# Pairing strands with a THD domain

A backbone hydrogen bond can be made by almost any amino acid. When a binder meets its target largely through backbone pairing, the chemical problem is therefore which side chains to place along the paired stretches, where greasy, aromatic and charged groups lie close together. The target here is a THD domain-containing protein from Elasmobranchii, the sharks and rays, and the sequence may represent just one domain of it.

Target: MKYNAAGYLVIPTNGIYFIYAQVTFKCLQDCSKLVQQFFVSIFKKNNHYQDPEVLLKSYVRPQAKGDDFLKISTYQGGAFKLYADDHMYVEVPKNSRISVHEQETYFGAFLLEPSASD

The starting design is a 67-residue minibinder: DDTQRLLAVSLDLDDDDPPEEIRAVLGEPYDPGEIVEFRLIDPNGRRVRVEVRILDDERMEVLRVEN

Structure prediction before any mutation:
Amino acid sequence: MKYNAAGYLVIPTNGIYFIYAQVTFKCLQDCSKLVQQFFVSIFKKNNHYQDPEVLLKSYVRPQAKGDDFLKISTYQGGAFKLYADDHMYVEVPKNSRISVHEQETYFGAFLLEPSASD
Amino acid sequence: DDTQRLLAVSLDLDDDDPPEEIRAVLGEPYDPGEIVEFRLIDPNGRRVRVEVRILDDERMEVLRVEN
């Protein structure tokens, strides 16, 4: 068992993958002042090819009443043809507060269909 | 730019074969030099703690792994 701290989720082999992420945003005070909606983007990039590409983007709008604590999540997933060494990452609005509990905020990919490198 | 990339710490759970599933723990963006602990569950259900030092936007160093 190895652990990689790469800052990315790296695709190991060519194939069709189901990629997914859930991000849970939190606000501990003054939540009615939250400006707008949160978003979560799933990107891929590859050092052999051009610009990063957005694969999925989701939005969620907070609805806080009074001084309530707020936790709000958005989940997205989909199947994509991916290639070895594709680097997957997740972006959110700057200065977002995130719950880092693995059951509330997570990111993954699983292989649906391997493909030949032809 | 109005966005930030979440830190991803991924597990390579099967060195001998291409993994069918890759899991990442997402963290908040941290400043270089910070030491951050992540909690993971391996395929055997064991709780694993991984301590990393942030080097820059793309790199981190694994300092310690505890079961």

Its first strand pairs with the target around Val92, its second with the target's N-terminal stretch, and its third with the target's Phe107 and Ala109. All structures and outcomes here are computed, and none has been confirmed by experiment. Each round makes one or two swaps in the binder and compares the result with the best design so far.

## The binder's third strand and the target's N-terminus

Is the I22H, R23E variant expected to keep, gain or lose binding? It is likely to lose a great deal. Binder Ile22 rests against the target's Leu9 and Pro12 and pairs its backbone with target Ala109, while binder Arg23 only grazes the target. The variant cannot be placed with confidence. A polar ring may suit that greasy spot poorly, but the charge reversal next door could also be responsible.

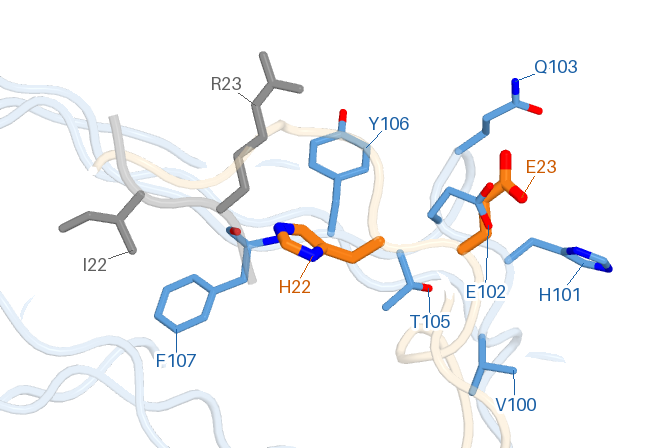
I22H and R23E overlaid on the earlier pose near target Thr105, Tyr106 and Phe107, with old side chains gray, new ones orange and target residues blue. These views use one predicted model apiece and draw its polar contacts as dashes; the text counts only contacts that most of the models share.

How does V48L change affinity? It probably leaves it unchanged. Valine and leucine both reach from the binder's fifth strand to the target's Tyr3, so the extra carbon seems to offer that ring little more. The starting design stays in place.

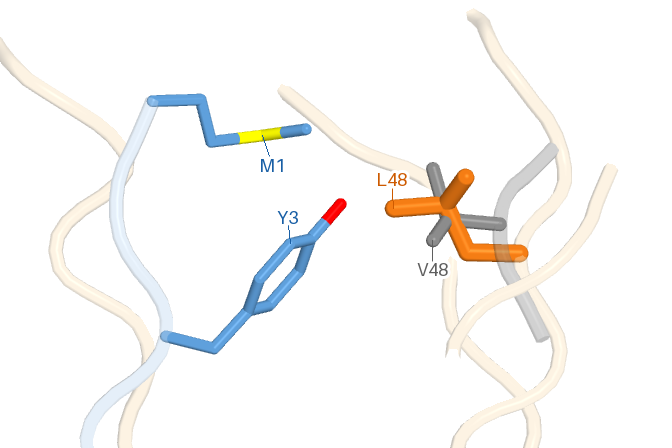
V48L beside target Met1 and Tyr3.

Does L13A with E21R help or hurt? The pair is predicted to hurt badly. Binder Leu13, in a loop, touches the target's Met1, and binder Glu21, on the third strand, hydrogen-bonds to target Tyr20 and lies against target Phe110. No reliable pose emerges for the variant. Trimming a greasy contact and reversing a hydrogen-bonding partner's charge could each be costly.

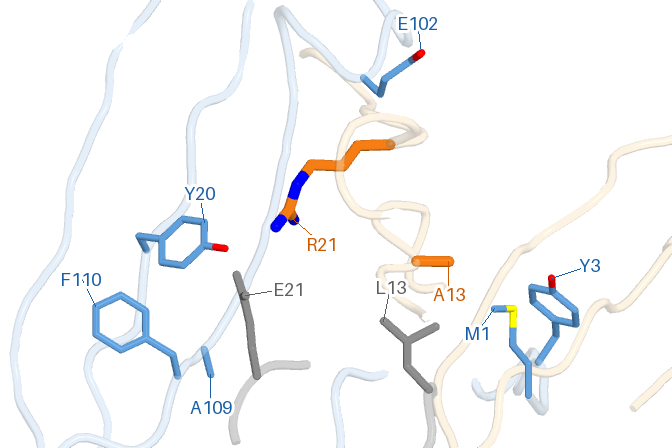
L13A and E21R overlaid on the earlier pose, with target Met1, Tyr20 and Phe110.

Suppose D15P is introduced: what happens to binding? Predicted binding falls sharply, and the binder's placement becomes uncertain. Binder Asp15 has no lasting target contact, so the contacts do not explain this. Proline restricts the backbone and may disturb the loop linking the second and third strands.

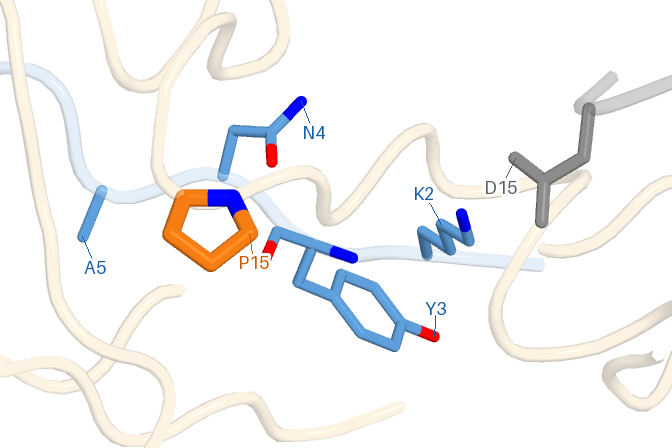
D15P overlaid on the earlier pose, near target Lys2, Tyr3 and Asn4.

## Around the target's Phe107, Lys94 and Tyr3

Should P18G with L26E keep, gain or lose binding? It is likely to lose binding. Binder Pro18 meets the target's Thr13 from a loop, and binder Leu26, on the third strand, nestles among the target's Val90, Thr105, Tyr106 and Phe107. The variant has no dependable pose. A carboxylate would be awkward in that mostly nonpolar patch, though a loop loosened by glycine may also contribute.

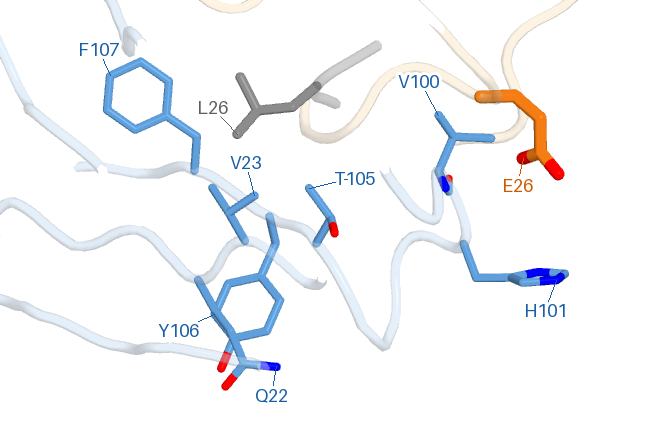
L26E overlaid on the earlier pose, among target Thr105, Tyr106 and Phe107.

What does D1P do to affinity? It probably makes no difference. The binder's first residue only brushes the target's Lys94, whether it is aspartate or proline, so its charge appears to matter little. The swap is not kept.

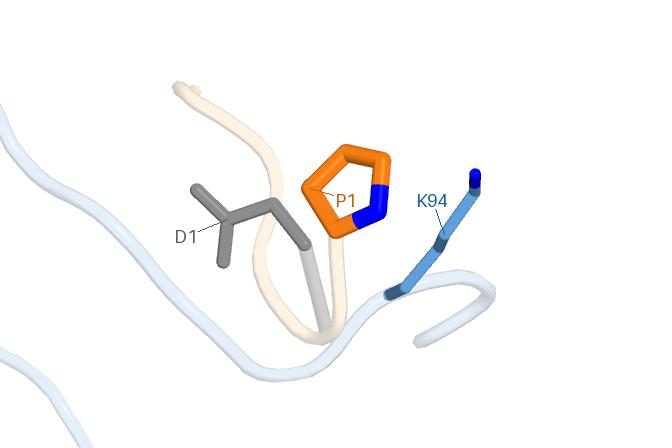
D1P beside target Lys94.

Does L26Y help or hurt? It is predicted to hurt. Leucine's contacts with the target's Val90, Thr105, Tyr106 and Phe107 give way to an uncertain pose. Tyrosine is bulkier and has a polar tip. Taken with the glutamate variant, this suggests that the patch prefers a medium-sized, purely hydrocarbon side chain.

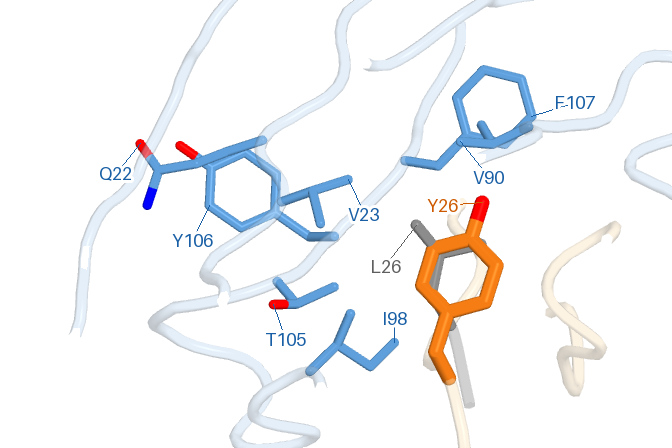
L26Y among target Val90, Thr105, Tyr106 and Phe107.

If V9F goes in, what happens to binding? Predicted binding increases. Binder Val9, on the second strand, only skims the target's Asn4 and Ala5, whereas phenylalanine reaches target Tyr3. Contact between the two aromatic residues plausibly accounts for the gain, although other things shift too: binder Arg23 gains a hydrogen bond to target Tyr20, and binder Leu26 loses touch with target Val90 and Tyr106. The V9F variant becomes the best design so far.

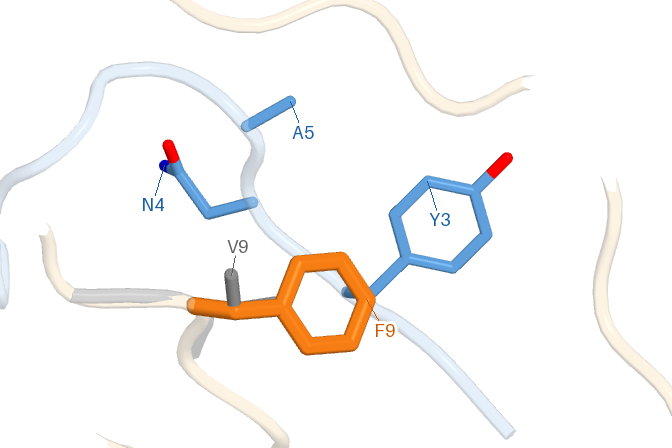
V9F with target Tyr3, Asn4 and Ala5.

## Beside the target's Pro12 and Tyr8

Is I22M with E58L expected to keep, gain or lose binding? A large loss is likely. Methionine retains isoleucine's contacts and also reaches the target's Tyr17. In a binder loop, however, Leu58 cannot make the hydrogen bond that glutamate makes to target Tyr8, and hardly meets that residue. The pose shifts, and binder Pro18 and Pro19 come away from target Thr13 and Pro12. Either swap could be the cause.

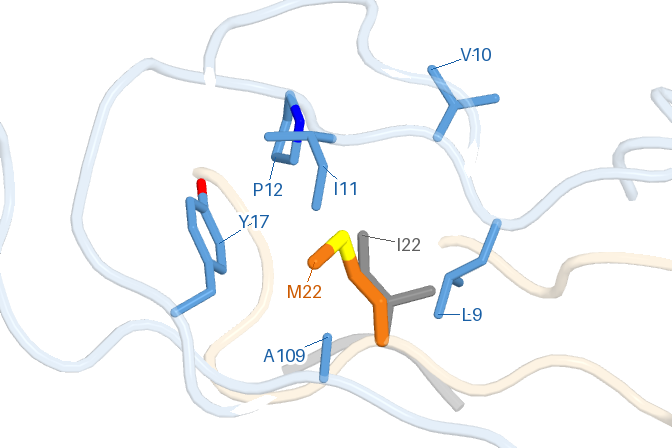
I22M with target Leu9, Pro12, Tyr17 and Ala109.

How does P19L affect affinity? It probably lowers it greatly. Binder Pro19 sits against the target's Pro12, just ahead of the third strand, and with leucine there the complex is no longer modelled reliably. Leucine is also nonpolar, so proline's shape and rigidity may be what matter.

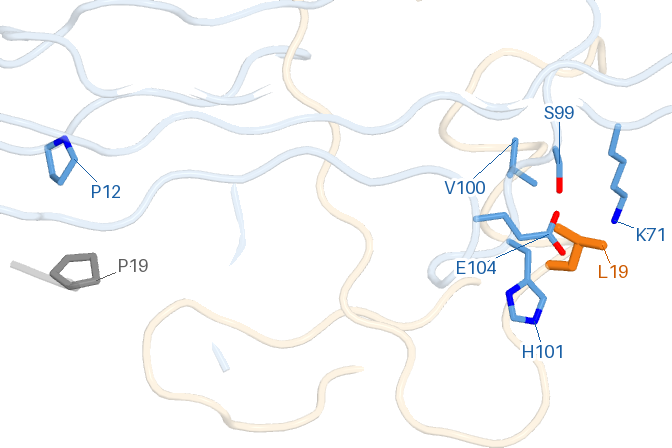
P19L overlaid on the earlier pose, with target Pro12, Val100 and His101.

Do R5Q and I22L together help or hurt? They are predicted to hurt severely. On the binder's first strand, Gln5 keeps arginine's hydrogen bond to the backbone of target Gly7 and its contacts with target Tyr8 and Tyr89. Binder Leu22 keeps isoleucine's contacts and adds target Ile11. These local contacts do not explain the drop, but binder Ala8 loses its backbone bond to target Gly7. Every variant replacing binder Ile22 fares far worse, perhaps because its branching near the backbone favors a strand, yet each also carries another swap.

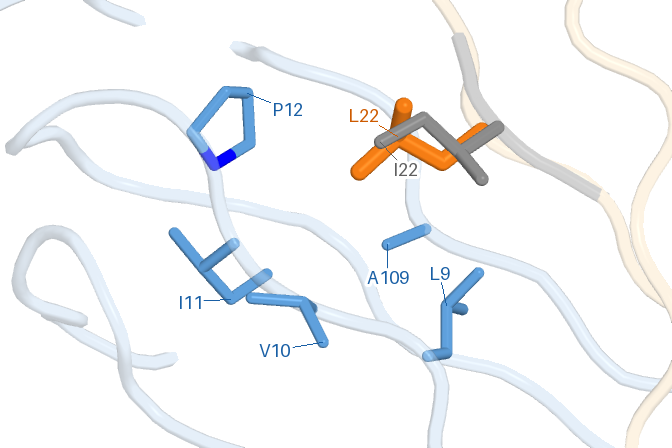
I22L with target Leu9, Ile11, Pro12 and Ala109.

## The binder's first three strands and their flanking loops

With D2E and E28P introduced, what happens to binding? Predicted binding stays put. Both positions lie in binder loops. Glu2 keeps aspartate's backbone bond and contact with the target's Lys94. Pro28 gives up glutamate's hydrogen bond to the backbone of target Ile98, while binder Leu6 gains a contact with that residue. The changes may be minor or may offset each other, and neither swap is carried forward.

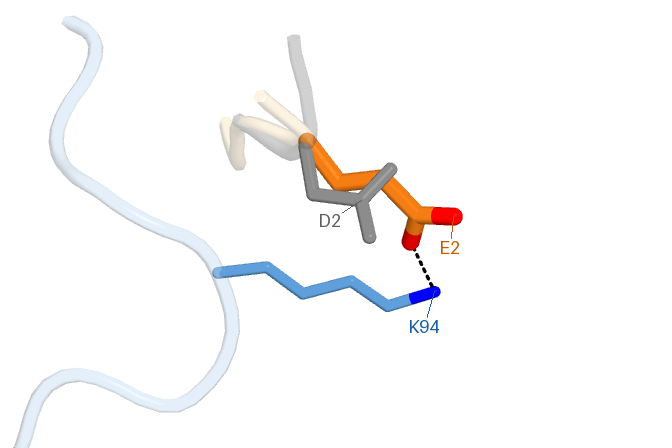
D2E beside target Lys94.

Would L7R be expected to keep, gain or lose binding? It is likely to lose much of it. Binder Leu7, on the second strand, only grazes the target's Gly7, and arginine finds no steady partner. Farther off, binder Phe9 leaves target Tyr3, binder Pro19 leaves target Pro12, and binder Arg23 loses its bond to target Tyr20. The effect looks indirect, perhaps because leucine helps hold the binder's shape.

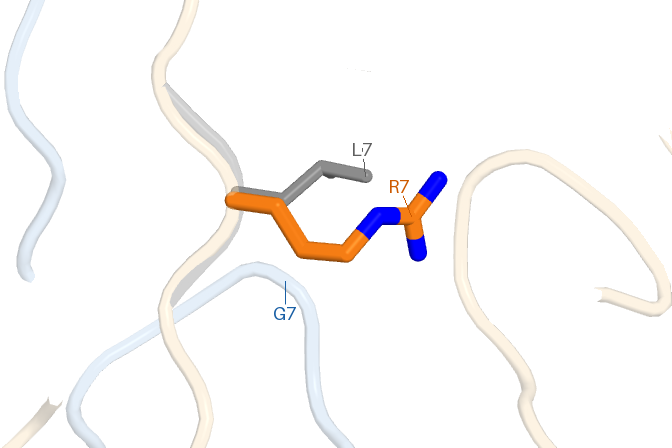
L7R beside target Gly7.

How does E20L change affinity? It probably lowers it. This binder loop position bonds through its backbone to the target's Leu111 with either side chain, so the contacts give no clear reason. Leucine may simply be a poor trade for a well-hydrated charge here.

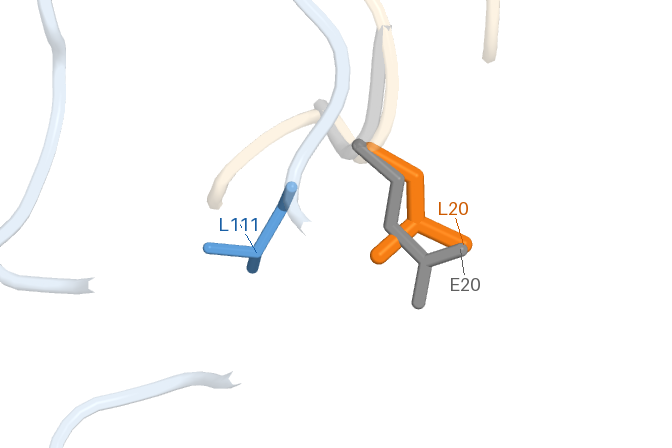
E20L beside target Leu111.

Does Q4M with L11Y help or hurt? The pair is predicted to help. On the binder's first strand, Met4 keeps the backbone bond to target Val92 and the contacts with target Val92 and Lys94. It gives up glutamine's hydrogen bond to the backbone of target Asn95 and reaches target Ser96. On the second strand, binder Tyr11 meets target Met1 and Tyr3 as leucine does. A greasier chain at one site or a broader ring at the other could improve the fit, and the credit cannot be divided. Both swaps join V9F in the best design so far.

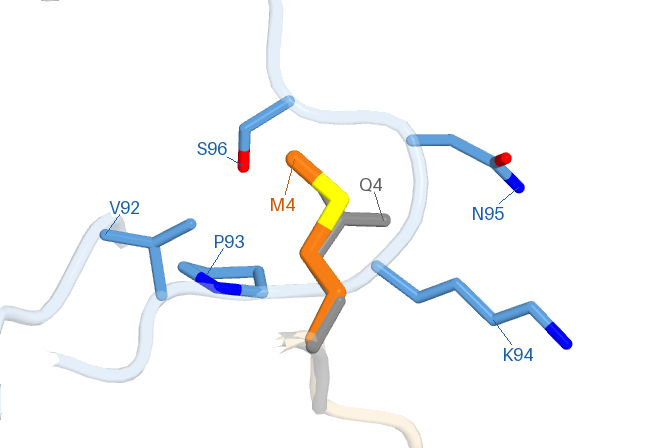
Q4M with target Val92, Lys94, Asn95 and Ser96.

Suppose A8K is made: what happens to binding? Predicted binding drops steeply, leaving no trustworthy pose. Binder Ala8 pairs its backbone with the target's Gly7 and tucks against target Tyr8. A long, charged lysine probably lacks room where the backbones come so close.

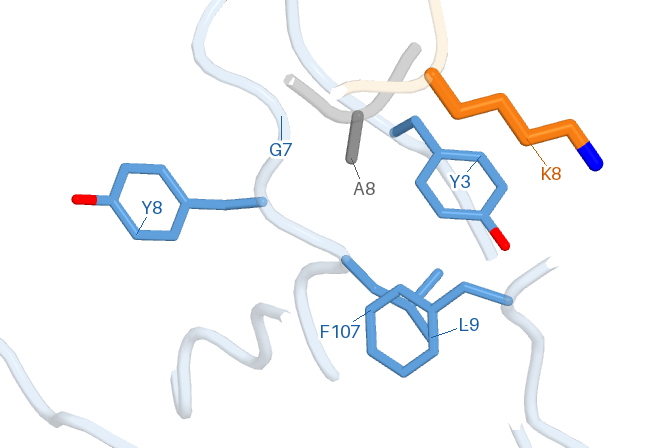
A8K overlaid on the earlier pose, with target Gly7, Tyr8 and Phe107.

Is G27Q expected to keep, gain or lose binding? It is likely to gain. Binder Gly27, on the third strand, scarcely reaches the target's Val100, while glutamine supplies a side chain to lie against it. Binder Glu28 also gains contact with target Arg97, and binder Ile41 with target Glu102. Glutamine may both fill a gap and steady the strand, since it is less flexible in the backbone than glycine. The swap is kept.

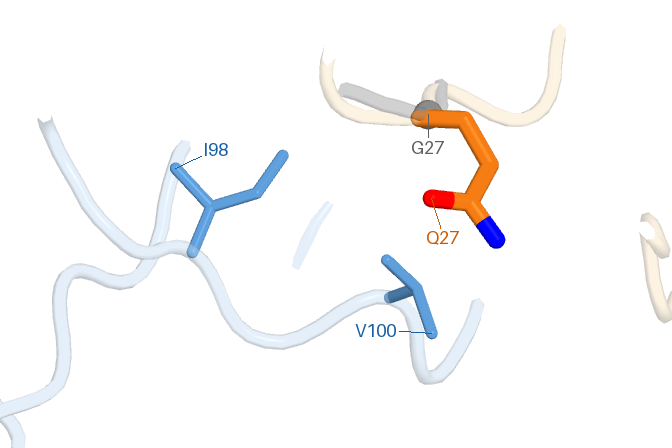
G27Q with target Ile98 and Val100.

## The whole interface

The best design overall carries Q4M, V9F, L11Y and G27Q. Its interface is modelled with confidence, and it is predicted to bind far better than the starting design.

Final design: DDTMRLLAFSYDLDDDDPPEEIRAVLQEPYDPGEIVEFRLIDPNGRRVRVEVRILDDERMEVLRVEN

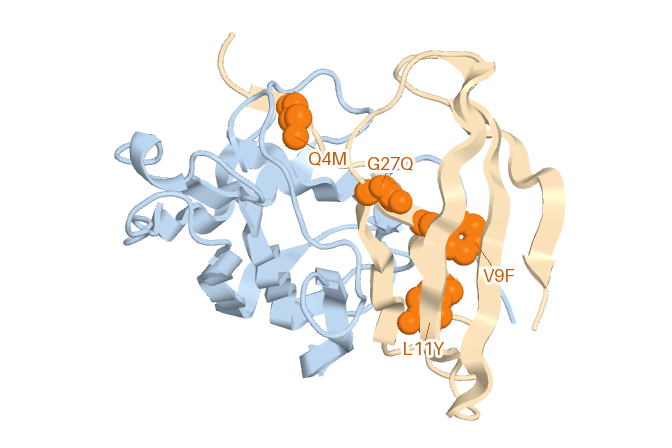
The final complex, with the target pale blue, the binder pale orange and side chains that differ from the start shown as orange spheres.

The predictions favor a binder that preserves backbone pairing with the target around Val92, from Lys2 to Gly7, and from Phe107 to Leu111, and adds side-chain contact along those stretches. An aromatic ring at binder position 9 suits the target's Tyr3, and glutamine at binder position 27 suits target Val100. Binder Met4 and Tyr11 are favored as a pair.

Elsewhere they favor a small residue at binder position 8, leucine at 26 beside the target's Phe107, and proline at 19 against target Pro12. Binder Ile22, beside target Leu9, and the hydrogen-bonding binder Glu21 and Glu58 also look worth keeping, though that evidence comes only from paired swaps.

The predictions disfavor lysine at binder position 8, tyrosine and possibly charge at 26, and leucine at 19 or 20. They also disfavor arginine at binder position 7 and proline at 15, a warning that residues with little target contact may still support the interface.